A nanobody against a RelE/StbE family toxin

A tryptophan, with its broad indole ring, marked one end of the binding site on the target, an addiction module toxin of the RelE/StbE family from Pseudomonadota. It lay on a strand just ahead of a helix that carried a leucine and a phenylalanine among charged and polar neighbours. The structures and binding effects described here were all computed, and none was measured.

Target sequence: MKLVWSRFALSDRDSIFSYIEAENPRAAVHVDEQIANAARRLLDFPDSGRPGRVAGTRELVIPRTSYVAAYLVDGDTVRILRVLHGAQMWPDEVTNDD

Starting nanobody: QVQLVETGGGLVQPGGSLRLSCTASGFTSRYLLMTWYRQAPGKQRELVAVIISDGDTTNYTDSVRGRFTISRDNTKNMVYLQMNSLKPEDTAVYYCNVQNSGSWGQGTQVTVSS

Predicted structure:
């Protein structure tokens, strides 16, 4: 299994980091590490997320954060599509584009 | 505020290679995302490549995938772009940026022409 981040998911991580860093730089690092670590665990447990709202996708709650990773499994690849705050409005479609 | 200095551009023949460098200096060394953009004459600035602070997590725009390689050195706050198999359509001013800095450097010109 290999882990791939879409450009949108990387932009999501950057926005989350910048938002938290404005108030607490140490917390920003910690939250980003939790997001990355949770995603890496999908390499061992790709089905640990719940079925996503968009058909063919799954959702993983990031432990000890308010964030959720939307992802899909395509062959031997786990692709992280988005990282969203749990209270945010979910898009009607989540693309698997890079 | 962040200061960005791009270097390594030049004139090269199609199929050639260049390595761009960018130094980010400021009061922080915790840039999560470093990015290369490019802007051709009369076109909007477009994303080329991104790299996360882990040094391994990257993504590329489709037109450069497999030809360009982004890398970074966190101890020096530098980001690099190795450009191989250059094509005339890669001709542009290349800019680096760091997350939400609002600042841009002067860029470095890359010209691919016979």
């Amino acid at each position: 299994m290999k882990l791939v981040w879409s450009r949108f998911a990387l932009s999501d991580r950057d926005s989350i980091f910048s938002y938290i860093e404005a108030e607490n730089p140490r917390a920003a690092v910690h939250v980003d590490e939790q997001i990355a670590n949770a995603a890496r665990r999908l390499l061992d447990f790709p089905d640990s997320g719940r079925p996503g709202r968009v058909a063919g996708t799954r959702e993983l709650v990031i432990p000890r954060t308010s964030y959720v990773a939307a992802y899909l499994v395509d062959g031997d690849t786990v692709r992280i599509l988005r990282v969203l705050h749990g209270a945010q409005m979910w898009p009607d479609e989540v693309t698997n584009d890079d | 505020q962040v200061q960005l200095v791009e270097t390594g551009g030049g004139l090269v023949q199609p199929g050639g290679s260049l390595r761009l460098s960018c130094t980010a200096s400021g009061f922080t060394s915790r840039y999560l995302l470093m990015t290369w953009y490019r802007q051709a004459p009369g076109k909007q600035r477009e994303l080329v490549a991104v790299i996360i602070s882990d040094g391994d997590t990257t993504n590329y725009t489709d037109s450069v995938r497999g030809r360009f390689t982004i890398s970074r050195d966190n101890t020096k706050n530098m980001v690099y772009l190795q450009m191989n198999s250059l094509k005339p359509e890669d001709t542009a001013v290349y800019y680096c940026n760091v997350q939400n800095s609002g600042s841009w450097g002067q860029g470095t010109q890359v010209t691919v022409s016979s």

Residues are numbered sequentially along each chain, not by an antibody scheme. In the starting model, the nanobody's CDR2 lay against the target's Trp5, Arg7 and Leu10, while CDR1 and CDR3 met the helix from Arg13 to Glu21. Each round made one mutation in the nanobody and compared the result with the parent sequence, meaning the best design up to that point.

1. The first mutation was glutamine 99 to asparagine, in CDR3. The glutamine rested against the target's Asp14 and Phe17 and hydrogen-bonded to Ser18 and Glu21. Predicted affinity rose, and Asn99 entered the parent sequence. The shorter side chain only grazed Asp14, Ser18 and Glu21, so the contacts did not explain the gain.

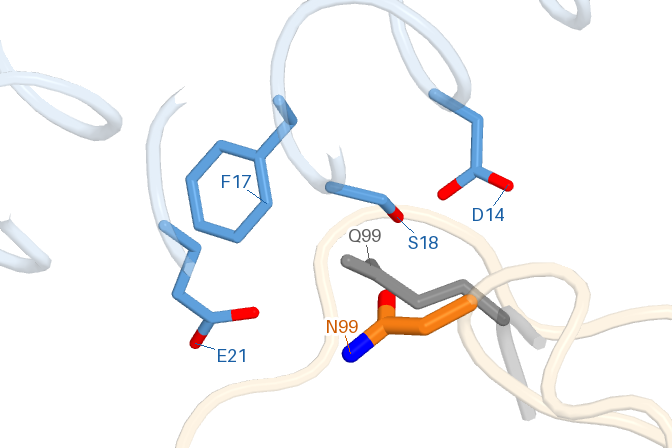
Glutamine 99 to asparagine near Asp14, Phe17, Ser18 and Glu21, with the old side chain gray, the new one orange and target residues blue. These views use one predicted model apiece and draw its polar contacts as dashes; only those that persist from model to model count as bonds in the text.

2. In CDR2, the mutation was asparagine 59 to valine. The asparagine hydrogen-bonded to the backbone of the target's Trp5 and touched Asp98. Binding was predicted to weaken greatly, and the parent sequence was kept. No reliable complex emerged, probably because a hydrocarbon side chain could offer nothing to the polar backbone of the strand.

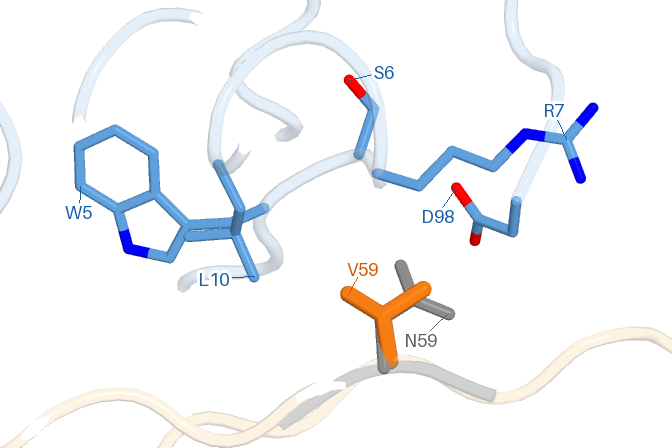
Asparagine 59 to valine, with the target's Trp5, Arg7, Leu10 and Asp98.

3. Next came threonine 57 to valine, at a CDR2 position that lay against the target's Trp5 and Leu10. The variant was a much poorer predicted binder and was set aside. Its placement on the target was uncertain. Valine has nearly the shape of threonine, with a methyl in place of the hydroxyl, so the hydroxyl seemed to matter even beside nonpolar partners, perhaps by holding the loop in shape.

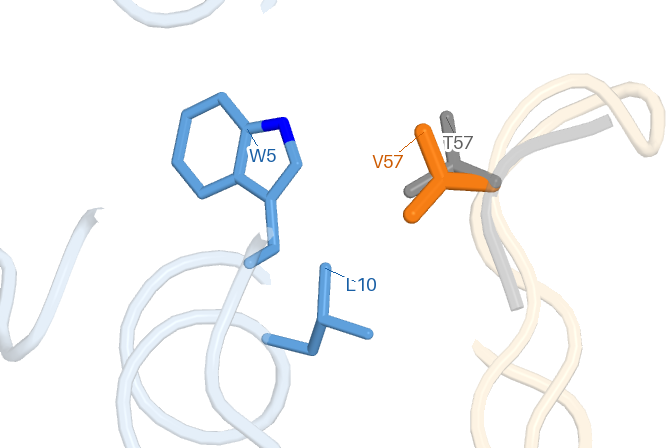
Threonine 57 to valine, laid onto the parent pose beside the target's Trp5 and Leu10.

4. This round changed leucine 33 to glycine in CDR1, where the leucine leaned on the target's Asp14. Predicted affinity fell steeply, and Leu33 stayed. The variant could not be placed with confidence. Removing the side chain probably left a gap against the helix and made the loop more flexible.

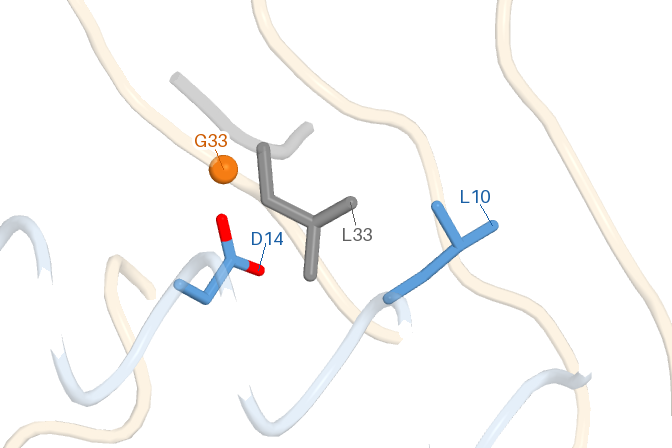
Leucine 33 to glycine, with the target's Leu10 and Asp14.

5. The adjacent CDR1 position went from leucine 32 to tyrosine. The leucine touched the target's Arg13, Phe17 and Asp32. The mutation was predicted to be highly beneficial and was carried forward. Tyr32 kept those contacts, added Asp14 and hydrogen-bonded to Arg13 and Asp32. Elsewhere, the nanobody's Arg30 gained a salt bridge with Glu21, and its Asn100 a hydrogen bond to Ser11. Tyrosine probably suited this mixed patch because its ring could cover nonpolar surface while its hydroxyl engaged charged groups.

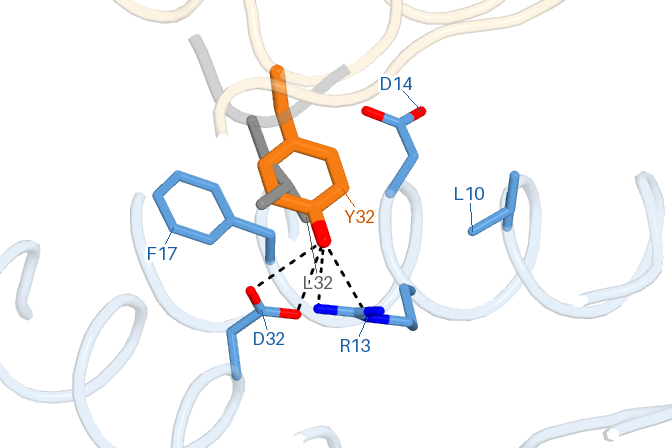
Leucine 32 to tyrosine among the target's Arg13, Asp14, Phe17 and Asp32.

6. With Tyr32 in place, the mutation was leucine 33 to lysine. The leucine still lay against the target's Asp14. The lysine variant was expected to be a far weaker binder and was dropped. Although lysine might have paired with the aspartate, no dependable binding mode appeared. Together with the glycine result, this suggested a need for nonpolar bulk rather than a complementary charge.

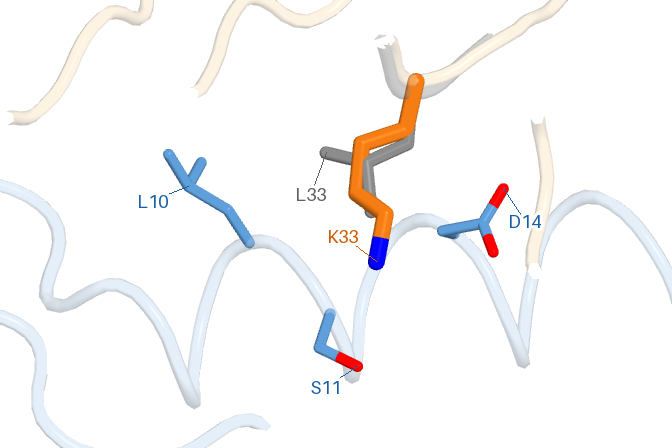
Leucine 33 to lysine, laid onto the parent pose near the target's Leu10, Ser11 and Asp14.

7. In CDR3, the round changed asparagine 100 to leucine. The asparagine formed a hydrogen bond with the target's Ser11. The change was predicted to be strongly deleterious, so the parent sequence stood. The model gave no trustworthy arrangement of the chains. Leucine is close to asparagine in size, which pointed to lost polarity as the likely cause.

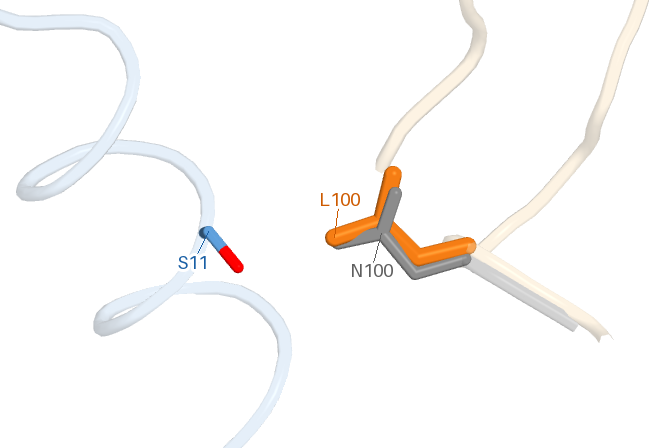
Asparagine 100 to leucine, laid onto the parent pose beside the target's Ser11.

8. The same exchange was made one position earlier, asparagine 99 to leucine. This asparagine only brushed the target's Asp14. Predicted affinity fell sharply, and Asn99 was retained. The variant found no convincing position on the target. So light a contact hardly accounted for the loss, though a nonpolar group may have been ill suited to the acidic surroundings or to the loop's own structure.

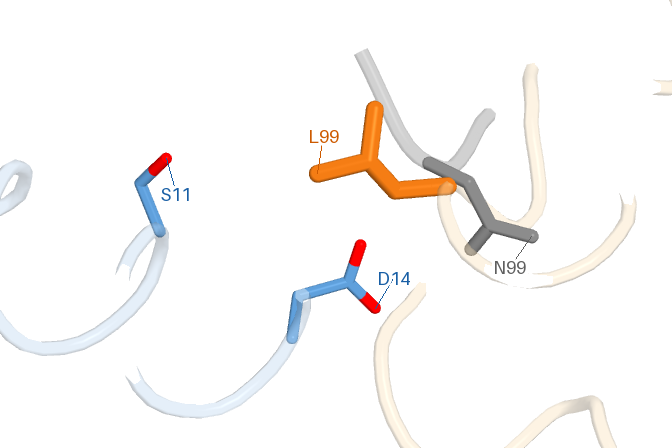
Asparagine 99 to leucine, with the target's Ser11 and Asp14.

9. The next mutation, asparagine 100 to tyrosine, again replaced the hydrogen-bonding partner of the target's Ser11. It was predicted to be about neutral and was not adopted. Tyr100 lay against Ser18 and hydrogen-bonded to it instead, while the nanobody's Arg30 lost its close packing with Glu21. Trading one serine for another apparently left the balance much the same.

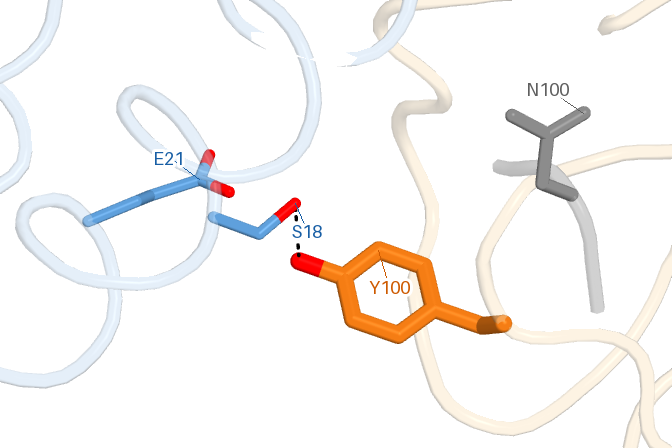
Asparagine 100 to tyrosine near the target's Ser18 and Glu21, with the parent laid onto the new pose.

10. Back in CDR2, the round changed threonine 57 to serine, at the contact with the target's Trp5 and Leu10. This was predicted to weaken binding severely, and Thr57 remained. The complex was not credibly modelled. Serine kept the hydroxyl but lacked the methyl, whereas valine had kept the shape without the hydroxyl, so the position appeared to need both.

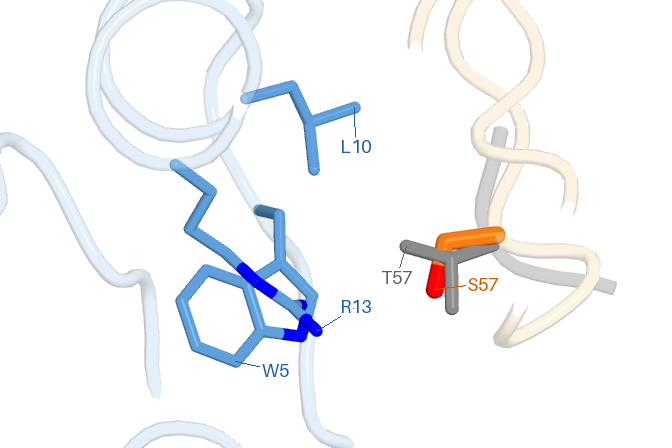
Threonine 57 to serine, laid onto the parent pose near the target's Trp5, Leu10 and Arg13.

11. Its neighbour was mutated from threonine 58 to asparagine. The threonine made only glancing contact with the target's Leu10. The result was a poorer predicted binder, which was discarded. Asn58 grazed Trp5 and Leu10, a difference too small to explain the decline. Threonine's preference for extended backbone conformations may have helped to support CDR2.

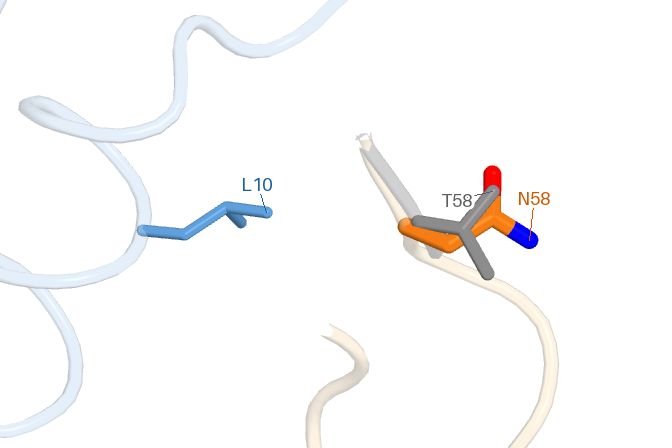
Threonine 58 to asparagine, with the target's Leu10.

12. This round made the mutation asparagine 99 to tyrosine, where the asparagine lightly touched the target's Asp14. A large fall in predicted affinity left the parent sequence unchanged. No well-defined complex was obtained. Since asparagine had outperformed glutamine, leucine and now tyrosine, the position seemed to favor a side chain that was both short and polar.

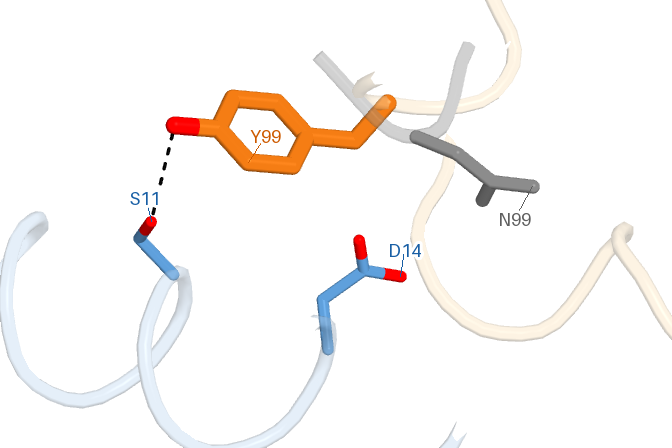
Asparagine 99 to tyrosine, with the target's Ser11 and Asp14.

13. In CDR2, the mutation was asparagine 59 to lysine. The asparagine hydrogen-bonded to the target's Trp5 backbone and to Asp98, against which it also rested. The variant was expected to be a weaker binder and was not kept. The nanobody adopted a different pose, in which Lys59 merely skimmed the target's Arg26. Like valine, lysine lacked the compact amide that probably helped to locate CDR2 on the strand.

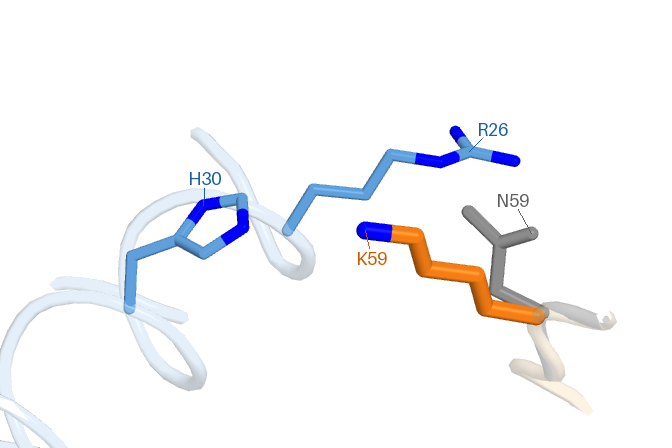
Asparagine 59 to lysine near the target's Arg26 and His30, with the parent laid onto the new pose.

14. CDR1 was changed from tyrosine 32 to glycine. The tyrosine hydrogen-bonded to the target's Arg13 and Asp32 and also lay against Asp14 and Phe17. Predicted affinity fell drastically, and the tyrosine stayed. The docking became unreliable, presumably because glycine supplied neither the covering surface nor the polar group.

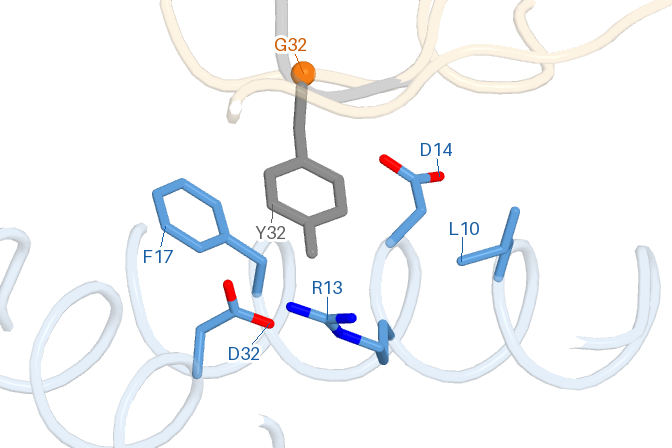
Tyrosine 32 to glycine, laid onto the parent pose among the target's Arg13, Asp14, Phe17 and Asp32.

15. Next was isoleucine 52 to serine, at a CDR2 position in contact with the target's Leu10. The mutation was predicted to be very deleterious and was rejected. It left the binding mode unresolved. A small polar side chain probably could not shield the leucine from water as the branched hydrocarbon had.

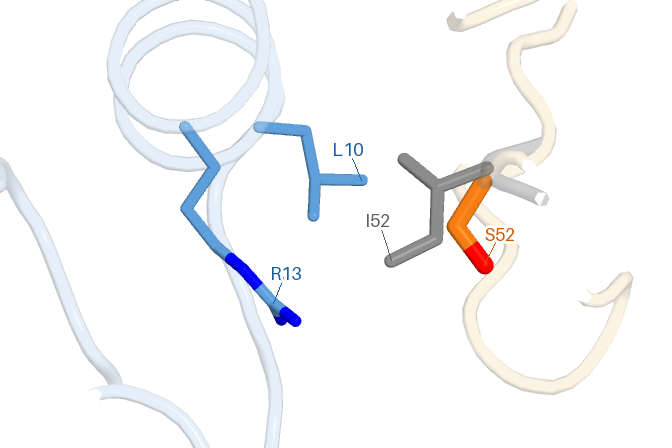
Isoleucine 52 to serine, laid onto the parent pose near the target's Leu10 and Arg13.

16. The round changed arginine 30 to leucine in CDR1. The arginine lay along the target's Ser18 and Glu21, with a hydrogen bond to the first and a salt bridge to the second. Binding was predicted to weaken, so Arg30 was kept. Leu30 made no lasting contact with the target, probably because it had neither the reach nor the charge for this polar stretch of helix.

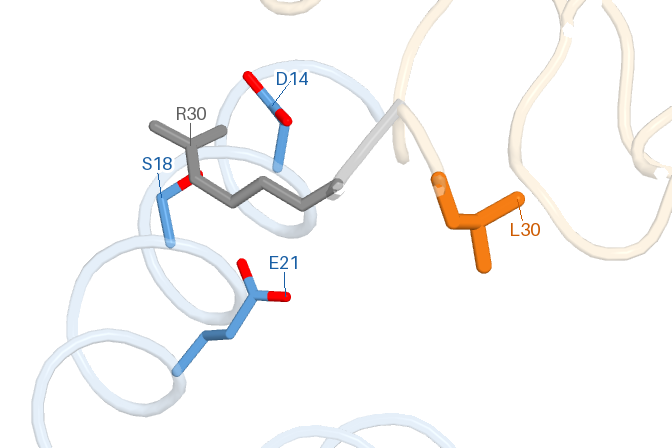
Arginine 30 to leucine, with the target's Asp14, Ser18 and Glu21.

17. In CDR3, the mutation was asparagine 100 to phenylalanine, replacing the residue hydrogen-bonded to the target's Ser11. The variant was a far poorer predicted binder and went no further. It could not be positioned with any certainty. Tyrosine, which differs only by a hydroxyl, had been tolerated, so the absence of a hydrogen-bonding group was a likelier cause than the size of the ring.

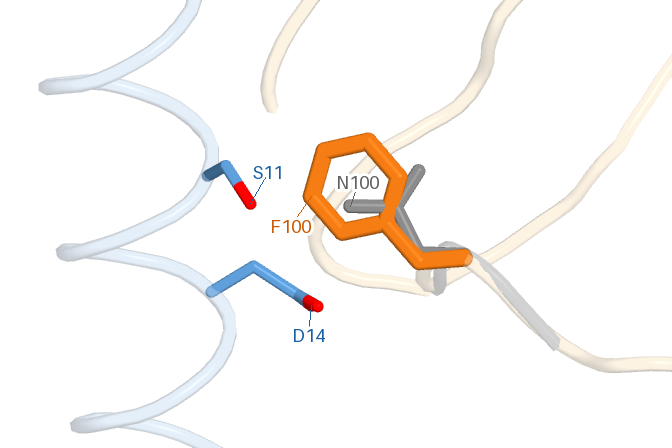
Asparagine 100 to phenylalanine, laid onto the parent pose near the target's Ser11 and Asp14.

18. This round changed valine 50 to isoleucine in CDR2, where the valine only just reached the target's Leu10. The mutation was predicted to strengthen binding, and it joined the parent sequence. Ile50 sat against both Leu10 and Arg7. Its extra carbon probably closed a small gap while preserving the branched, nonpolar character of valine.

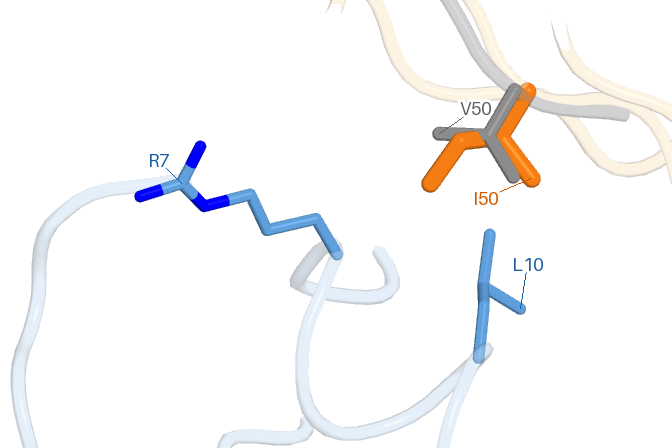
Valine 50 to isoleucine, with the target's Arg7 and Leu10.

19. With Ile50 present, the mutation tyrosine 32 to leucine restored the starting residue. The tyrosine touched the target's Arg13, Asp14, Phe17 and Asp32, hydrogen-bonding to Arg13 and Asp32. Predicted affinity fell, and Tyr32 was retained. Leucine touched the same residues without the hydrogen bonds, and the nanobody's Thr57 lost its contact with Leu10. This suggested that tyrosine's advantage lay at least partly in its polar interactions.

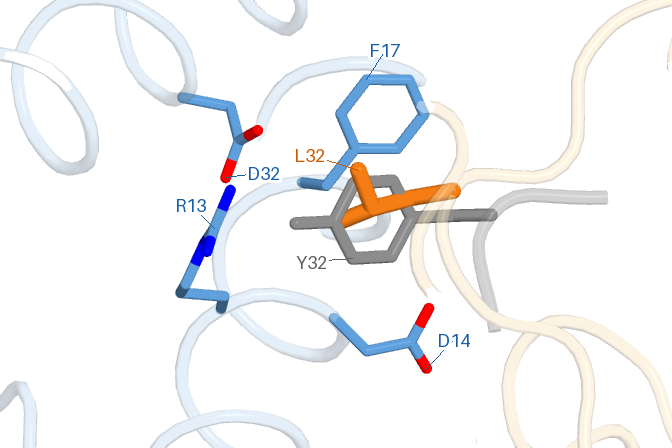
Tyrosine 32 to leucine among the target's Arg13, Asp14, Phe17 and Asp32.

The best design was that of round 18, which combined leucine 32 to tyrosine, valine 50 to isoleucine and glutamine 99 to asparagine. It was expected to be a much stronger binder than the starting nanobody, although its interface was modelled with only moderate confidence.

Final nanobody: QVQLVETGGGLVQPGGSLRLSCTASGFTSRYYLMTWYRQAPGKQRELVAIIISDGDTTNYTDSVRGRFTISRDNTKNMVYLQMNSLKPEDTAVYYCNVNNSGSWGQGTQVTVSS

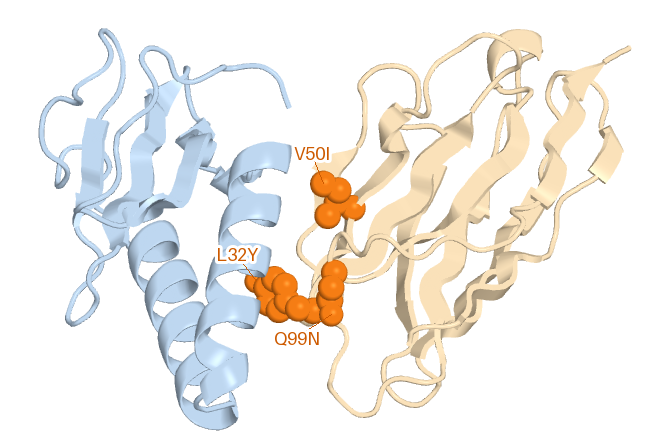
The final complex, with the target pale blue, the nanobody pale orange and the side chains that differ from the start as orange spheres.

The predictions favored nonpolar cover around the target's Leu10, supplied by the nanobody's Leu33, Ile50 and Ile52, with Thr57 bridging to Trp5. Farther along the helix they favored tyrosine at nanobody position 32, able both to lie against Phe17 and to hydrogen-bond to Arg13 and Asp32. Polar anchors flanked this core, with Asn59 bonded to the target's Trp5 backbone and Arg30 paired with its Glu21. The framework's Leu47 and Arg65 met the target's Arg7 and Asp98, respectively, but were never varied.

Away from the main contacts of the final model, the predictions preferred threonine at position 58, a short polar residue at 99 and a hydrogen-bonding one, asparagine or tyrosine, at 100. They disfavored shrinking the side chains at 32, 33, 52 or 57, placing lysine at 33 or 59, and putting purely nonpolar residues at 30, 57, 59, 99 or 100. Overall, they favored added bulk where it extended an existing contact, with the polar groups of the interface preserved.